# A minibinder for an AlpA family phage regulatory protein

An arginine, long, flexible and positively charged, projects from a helix of the target, an AlpA family phage regulatory protein from Agarivorans sp. B2Z047. The sequence used here may be one domain of the protein.

Target: MRFITLKEVLKKLSISRSALYLKIQTKQMPQPIKLGARRVAWLEHEIDEVIAILANGRSSDDIQRLVENQINTRKEMLIKMGLDQS

Starting binder, 93 residues: NPLREAFEFVLSNAARDLVYEVAPGAEREVERFLKRLVRAIPSLSEKDIEEEFENFLKELGVSEKDIKEVMEEFSEFLSDLIGDLAERAKAMQ

Backbone model:
């Protein structure tokens, strides 16, 4: 499991900063993880999963389901550890 | 208005990320600036938005070198965002 920066995400996807945040806004990309008050990062495997689903020409609904599952998986890990109560 | 919501969301997040790269610890200042900027957007041109952001970086004490680099990225980003939303608006017709 590896954190990658915004610039690494843009390079992997070959998209602009604008396109990335528009995809986040429409739930077609996972939102970043806060690494403290000042920095964000993405999980590389979550980005790679989005790349794979795009490479297979799947619908926007399929992509949104993938992203929802990615976010739920993050929460499940915290619950398993007993850390997420909100 | 969904286009305005998208513009404000994307602009705020990208501007925030760019400021944090060159001025870590400016969280309160960034949020105040973004709130003021977003309220003023209906009366601002693309160039006005760029000038407001550059002036904000200067107020934070960001170096001239970092301002130049950030403003190059911000200008490209803002142009891309306007173009992307124009395409989205066209698709809604």
């Amino acid at each position: 499991m590896r954190f990658i920066t915004l610039k690494e995400v843009l390079k992997k996807l070959s998209i602009s900063r604008s396109a990335l945040y528009l995809k986040i806004q429409t739930k077609q990309m996972p939102q970043p993880i806060k690494l403290g008050a000042r920095r964000v990062a993405w999980l590389e495997h979550e980005i790679d999963e989005v790349i794979a689903i795009l490479a297979n020409g799947r619908s926007s609904d399929d992509i949104q389901r993938l992203v929802e599952n990615q976010i739920n998986t993050r929460k499940e890990m915290l619950i398993k550890m007993g850390l997420d109560q909100s | 208005n969904p286009l305005r919501e998208a513009f404000e969301f994307v602009l705020s997040n990208a501007a925030r990320d760019l400021v944090y790269e060159v001025a870590p610890g400016a969280e309160r200042e960034v949020e105040r600036f973004l709130k003021r900027l977003v309220r003023a957007i209906p009366s601002l041109s693309e160039k006005d938005i760029e000038e407001e952001f550059e002036n904000f970086l200067k107020e934070l004490g960001v170096s001239e070198k970092d301002i130049k680099e950030v403003m190059e990225e911000f200008s490209e980003f803002l142009s891309d965002l306007i173009g992307d939303l124009a395409e989205r608006a066209k698709a809604m017709q």

All structures and outcomes here come from computation, and none from experiment.

That arginine is the target's R17. At the start it forms a salt bridge with binder E73 and packs against binder A14, L18 and F77. The binder's helix 1 also covers target Y21 and reaches R38, while helix 4 meets target S18 and L22. Each candidate is made from the parent, the best design so far, and compared with it.

## The rim and the two contact helices

The first candidate changes A to L at position 6 and P to V at position 24. Predicted affinity turns out about the same, and the parent stays. The leucine packs against target L22 and Q25, which alanine only grazes, while valine remains as marginal to target R38 as proline. Binder F9 and A14 lose contact with target I24 and R17 respectively, perhaps offsetting the gain.

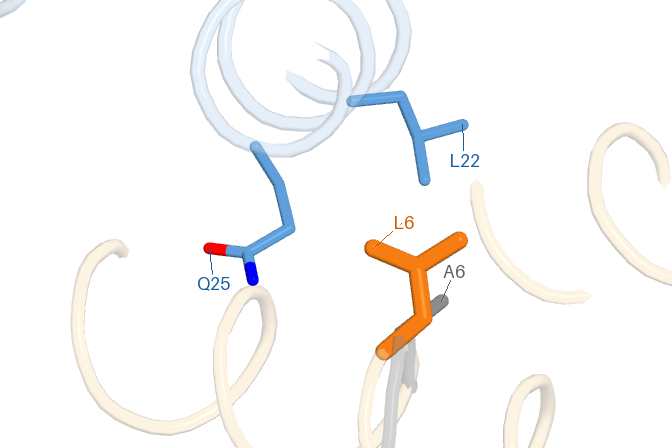
A to L at position 6 beside target L22 and Q25, with the old side chain gray, the new one orange and target residues blue. Throughout, dashed lines are the polar contacts of just the one model drawn; the text goes by what most predictions agree on, which may be fewer bonds.

The next combines A to Y at position 14, P to T at 24, E to W at 27 and L to N at 81. Its modelled interaction loses strength against the parent, and it has no dependable pose. Tyrosine may crowd the alanine's place against target R17 and Y21, and asparagine removes a hydrophobic partner of target L22, but the effects cannot be separated.

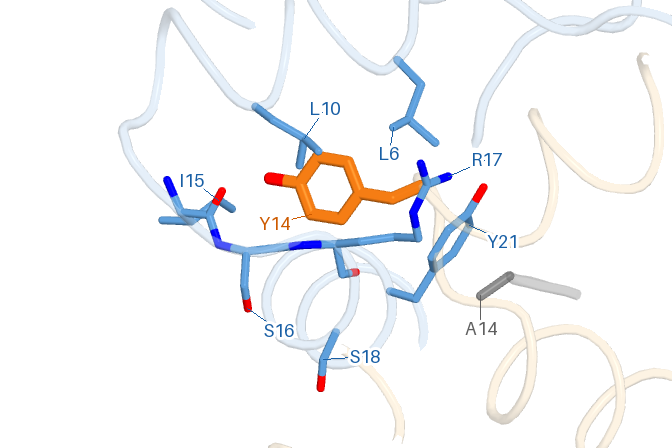
A to Y at position 14, laid onto the parent's pose near target R17, S18 and Y21.

Replacing E with F at position 27 and E with P at 73 appears detrimental to predicted binding. The complex becomes uncertain. Binder E27 scarcely reaches target A37, so the likelier cause is the proline, which removes the salt bridge to target R17 and may distort helix 4.

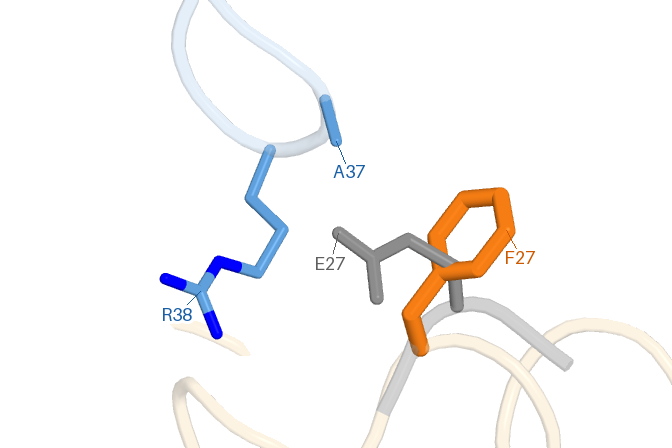
E to F at position 27, near target A37 and R38.

Two changes are made to helix 4: L to M at position 81 and D to E at 84. The computed outcome is a decline, with no reliable placement. Both original residues pack against target L22, and D84 hydrogen-bonds to target S18. Keeping similar chemistry may not preserve that geometry.

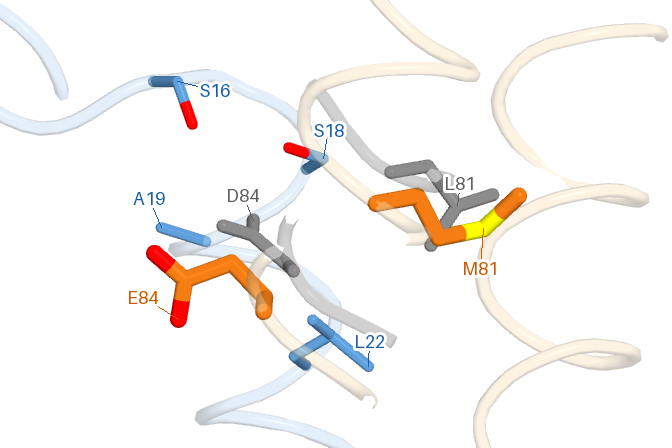
L to M at position 81 and D to E at 84, with target S18, A19 and L22.

With V to F at position 10 and L to M at 81, predicted affinity is lower and the pose unresolved. Binder V10 lies against target Y21 and L22, where a ring may not fit, though the methionine could also be responsible.

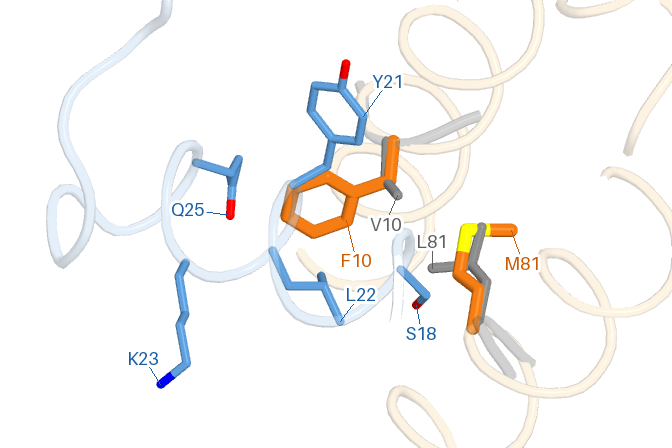
V to F at position 10 and L to M at 81, overlaid on the parent's pose by target Y21 and L22.

A candidate with A to P at position 6, E to M at 73, F to Y at 77 and D to E at 84 makes a weaker modelled interaction. It finds no convincing pose. It puts proline into helix 1, removes the charge paired with target R17 and alters both side chains that meet target S18, so several causes are plausible.

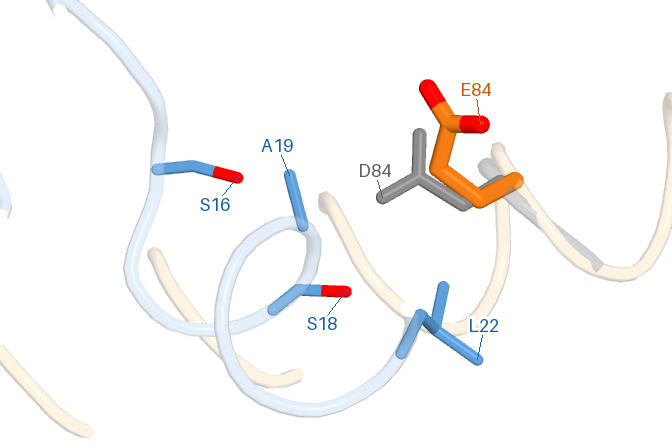
D to E at position 84, overlaid on the parent's pose near target S18 and L22.

The combination of N to Q at position 13, E to K at 73, F to R at 77 and L to F at 81 appears unfavorable for predicted binding. Its placement is again uncertain. Two new positive charges beside target R17 suggest repulsion, although the binder's packing partners for target Y21 and L22 change too.

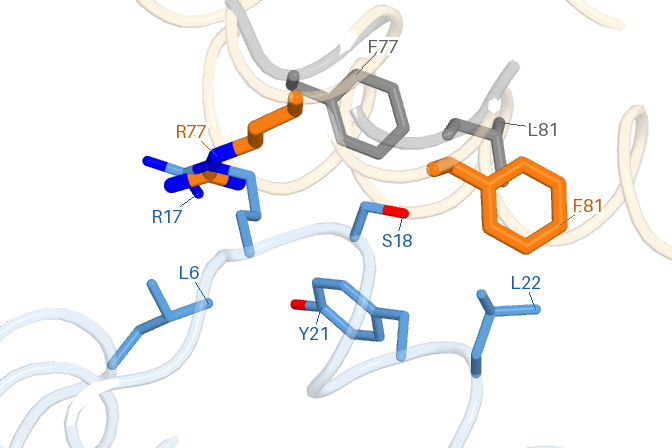
F to R at position 77 and L to F at 81, overlaid on the parent's pose with target R17, S18 and L22.

## The contact with target R38

A single change is made: Y to F at position 20. The computed outcome is an improvement, and this candidate becomes the parent. Either ring packs against target R38, so the contacts do not explain the gain. The tyrosine hydroxyl makes no hydrogen bond to the target, and removing it may spare the cost of shedding its water.

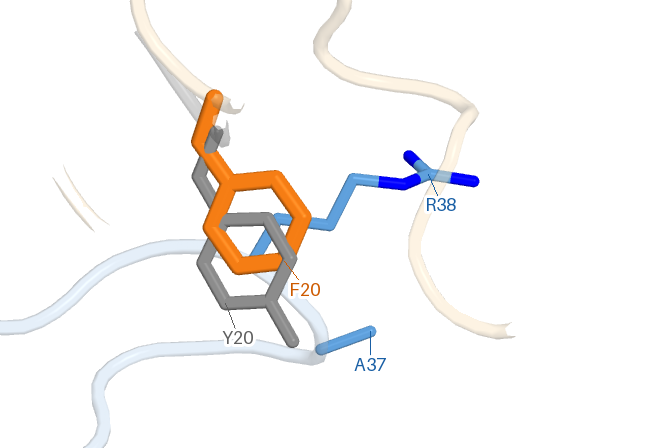
Y to F at position 20, beside target A37 and R38.

## The helical face around target R17, S18 and L22

After D to E at position 80 and R to M at 88, predicted affinity is far lower, with no trustworthy pose. Binder D80 only brushes target S16 and S18, and R88 is similarly peripheral to target L22, Q25 and T26. Such light contacts do not account for the drop.

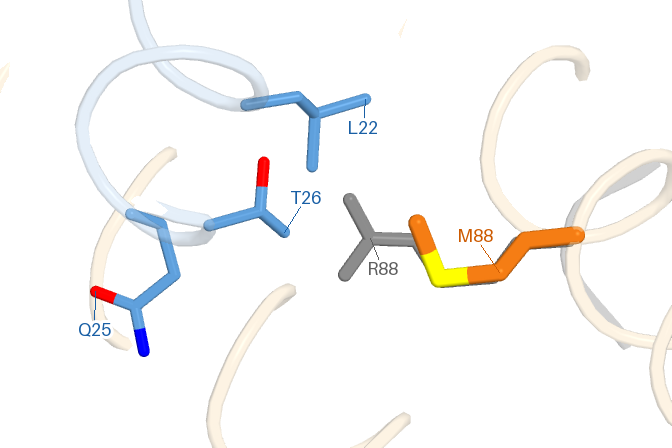
R to M at position 88, near target L22, Q25 and T26.

The variant with E to D at position 73 and F to W at 77 loses much of the parent's modelled strength and cannot be placed reliably. In this parent, E73 forms salt bridges with target K7 and R17. Aspartate may be too short to reach them, and tryptophan too bulky against target R17 and S18.

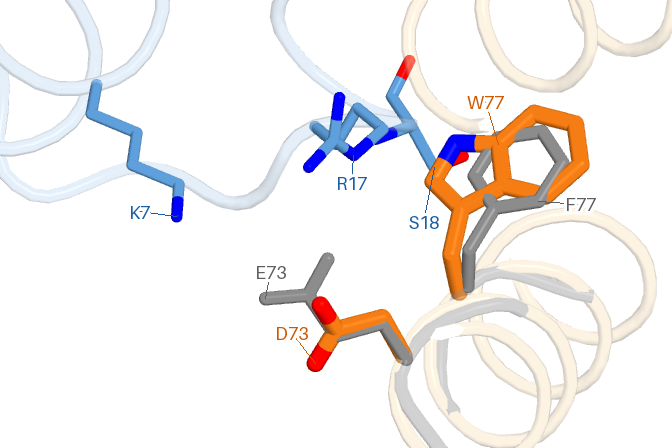
E to D at position 73 and F to W at 77, overlaid on the parent's pose with target K7, R17 and S18.

Replacing D with E at position 17 and F with Y at 20 appears detrimental to predicted binding and leaves the pose in doubt. The starting design holds a pose with Y20, which points to the glutamate for that doubt. Its extra length may spoil the hydrogen bond from binder D17 to target Y21.

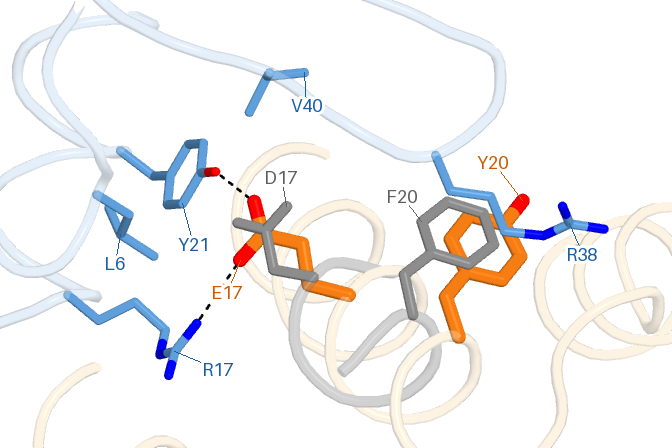
D to E at position 17 and F to Y at 20, with target R17, Y21 and R38.

Next come L to Y at position 18 and D to M at 84. The computed outcome is an improvement, and both are carried forward. Tyrosine keeps the packing on target R17 and adds a hydrogen bond to it. Methionine trades the hydrogen bond to target S18 for broader packing across S18, A19 and L22. Binder F9 and D17 now pack against target Y21, and the backbone of binder F77 bonds to target S18. The gain comes despite the loss of both E73 salt bridges, and neither replacement is tested alone.

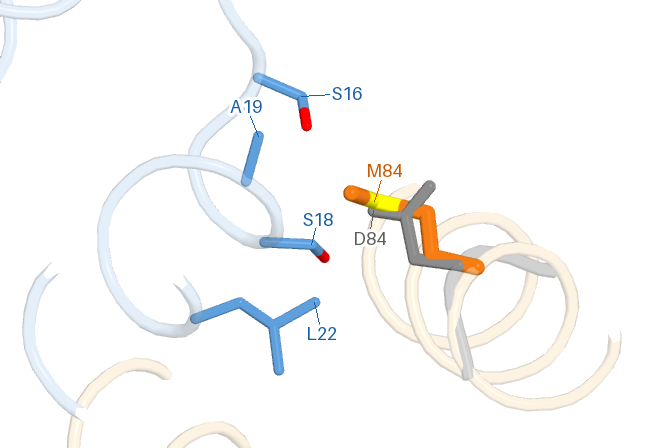
D to M at position 84, with target S18, A19 and L22.

With P to K at position 2 and A to V at 14, predicted affinity turns out lower. Position 2 has no lasting target contact either way. Valine packs against target R17 and Y21, which alanine now hardly reaches, and binder D80 gains a hydrogen bond to target S18. However, binder D17 loses a salt bridge to target R17 and its packing on Y21, and binder F77 leaves R17. These losses may outweigh the gains.

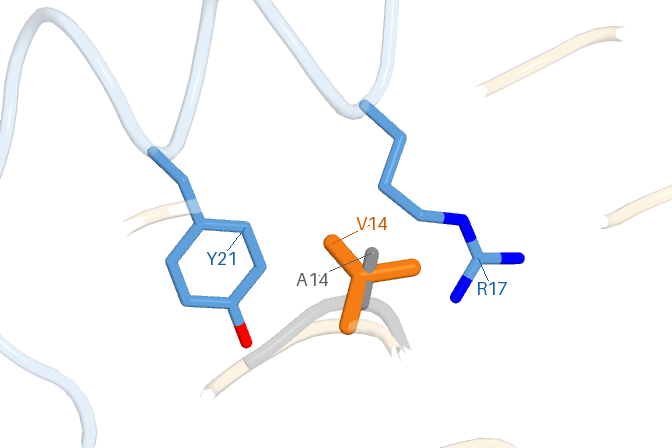
A to V at position 14, with target R17 and Y21.

The variant pairing A to V at position 14 with F to N at 77 gains modelled strength and becomes the parent. Valine packs as in the previous candidate. Asparagine exchanges the ring's packing for hydrogen bonds to the backbone of target R17 and S18 and to the serine's side chain, and binder E21 gains a salt bridge to target R17. Since valine features in both a loss and a gain, the amide is the likelier source of the benefit, plausibly by satisfying exposed backbone groups near the start of the target helix.

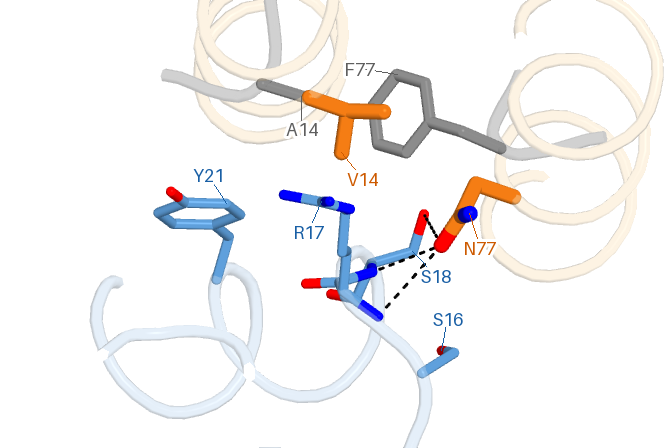
A to V at position 14 and F to N at 77, with target S16, R17, S18 and Y21.

## The edges of the site and the target backbone

R to I at position 88, on its own, appears strongly detrimental to predicted binding. No credible pose remains. The arginine's packing on target L22 seems too modest to explain this; its charge or its support of helix 4 may matter.

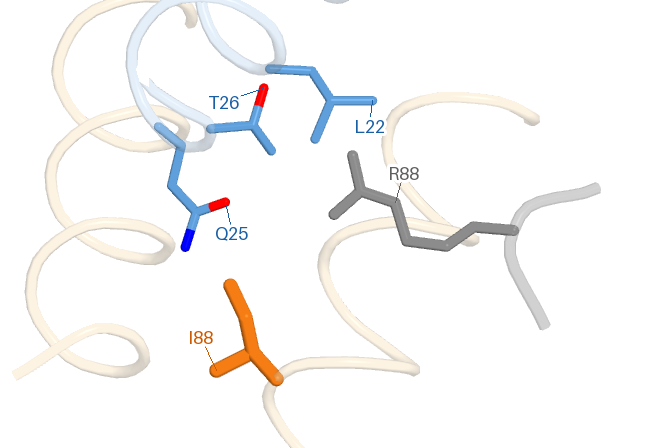
R to I at position 88, overlaid on the parent's pose near target L22, Q25 and T26.

Four changes are made together: A to M at position 6, G to D at 25, P to D at 42 and N to Q at 77. The computed outcome is an improvement, and all are kept. Methionine reaches target L22 and T26. Binder D25 forms a salt bridge with target R38, which glycine only skirts, and the backbone of neighboring P24 now bonds to that arginine. Glutamine retains the amide's hydrogen bonds and adds packing on target R17. Binder D42 has no steady target contact, and individual contributions are unresolved.

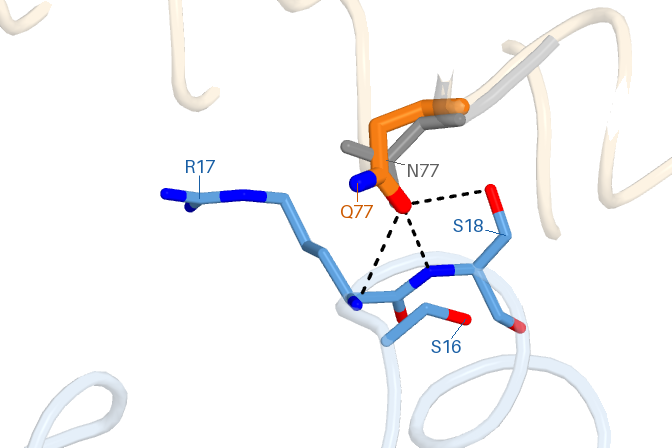
N to Q at position 77, with target S16, R17 and S18.

Following Q to R at position 77 and R to Y at 88, predicted affinity is far lower. The new arginine packs on target S16 and keeps the backbone hydrogen bond to S18, but lacks glutamine's other bonds and brings positive charge near target R17. Binder Y18 and D80 lose their hydrogen bonds to target R17 and S16 respectively. Binder M6 gains contact with target Q25, while Y88 only grazes target T26. Either replacement could drive the loss.

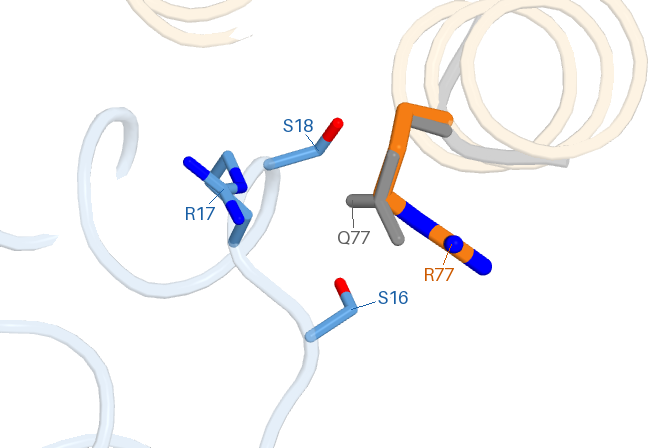
Q to R at position 77, with target S16, R17 and S18.

## What the target wants

The best design carries M6, V14, Y18, F20, D25, D42, Q77 and M84. It is predicted to bind far better than the start, with a confidently modelled interface.

Final binder: NPLREMFEFVLSNVARDYVFEVAPDAEREVERFLKRLVRAIDSLSEKDIEEEFENFLKELGVSEKDIKEVMEEFSEQLSDLIGMLAERAKAMQ

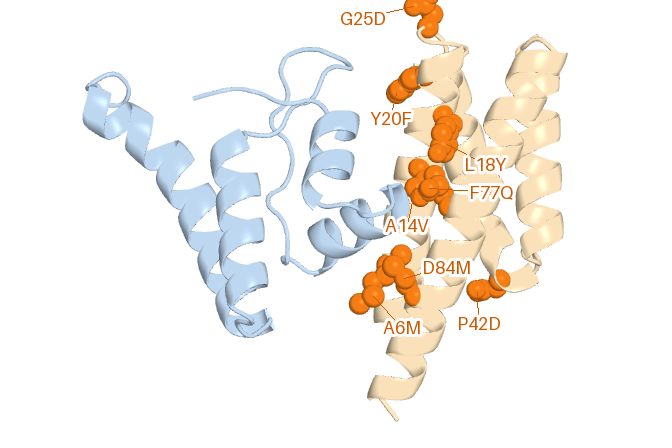
The final complex, with the target pale blue, the binder pale orange and side chains that differ from the start as orange spheres.

The predictions favor surrounding target R17 with acids and packing side chains, here binder D17, E21, V14 and Y18. They favor an amide at binder position 77 to bond with the backbone of target R17 and S18, with binder D80 bonding to target S16. Target Y21 and L22 suit hydrophobic cover from binder M6, F9, V10, V14, M84 and L85, with binder D17 hydrogen-bonding to the tyrosine. Target R38 suits phenylalanine at binder position 20 and an acid at 25.

The predictions argue for keeping binder R88, since every candidate replacing it falls sharply, and against lengthening binder D17. On weaker evidence from combined replacements, they disfavor positive charge near target R17, large rings at binder positions 10 and 14, and proline within the contact helices.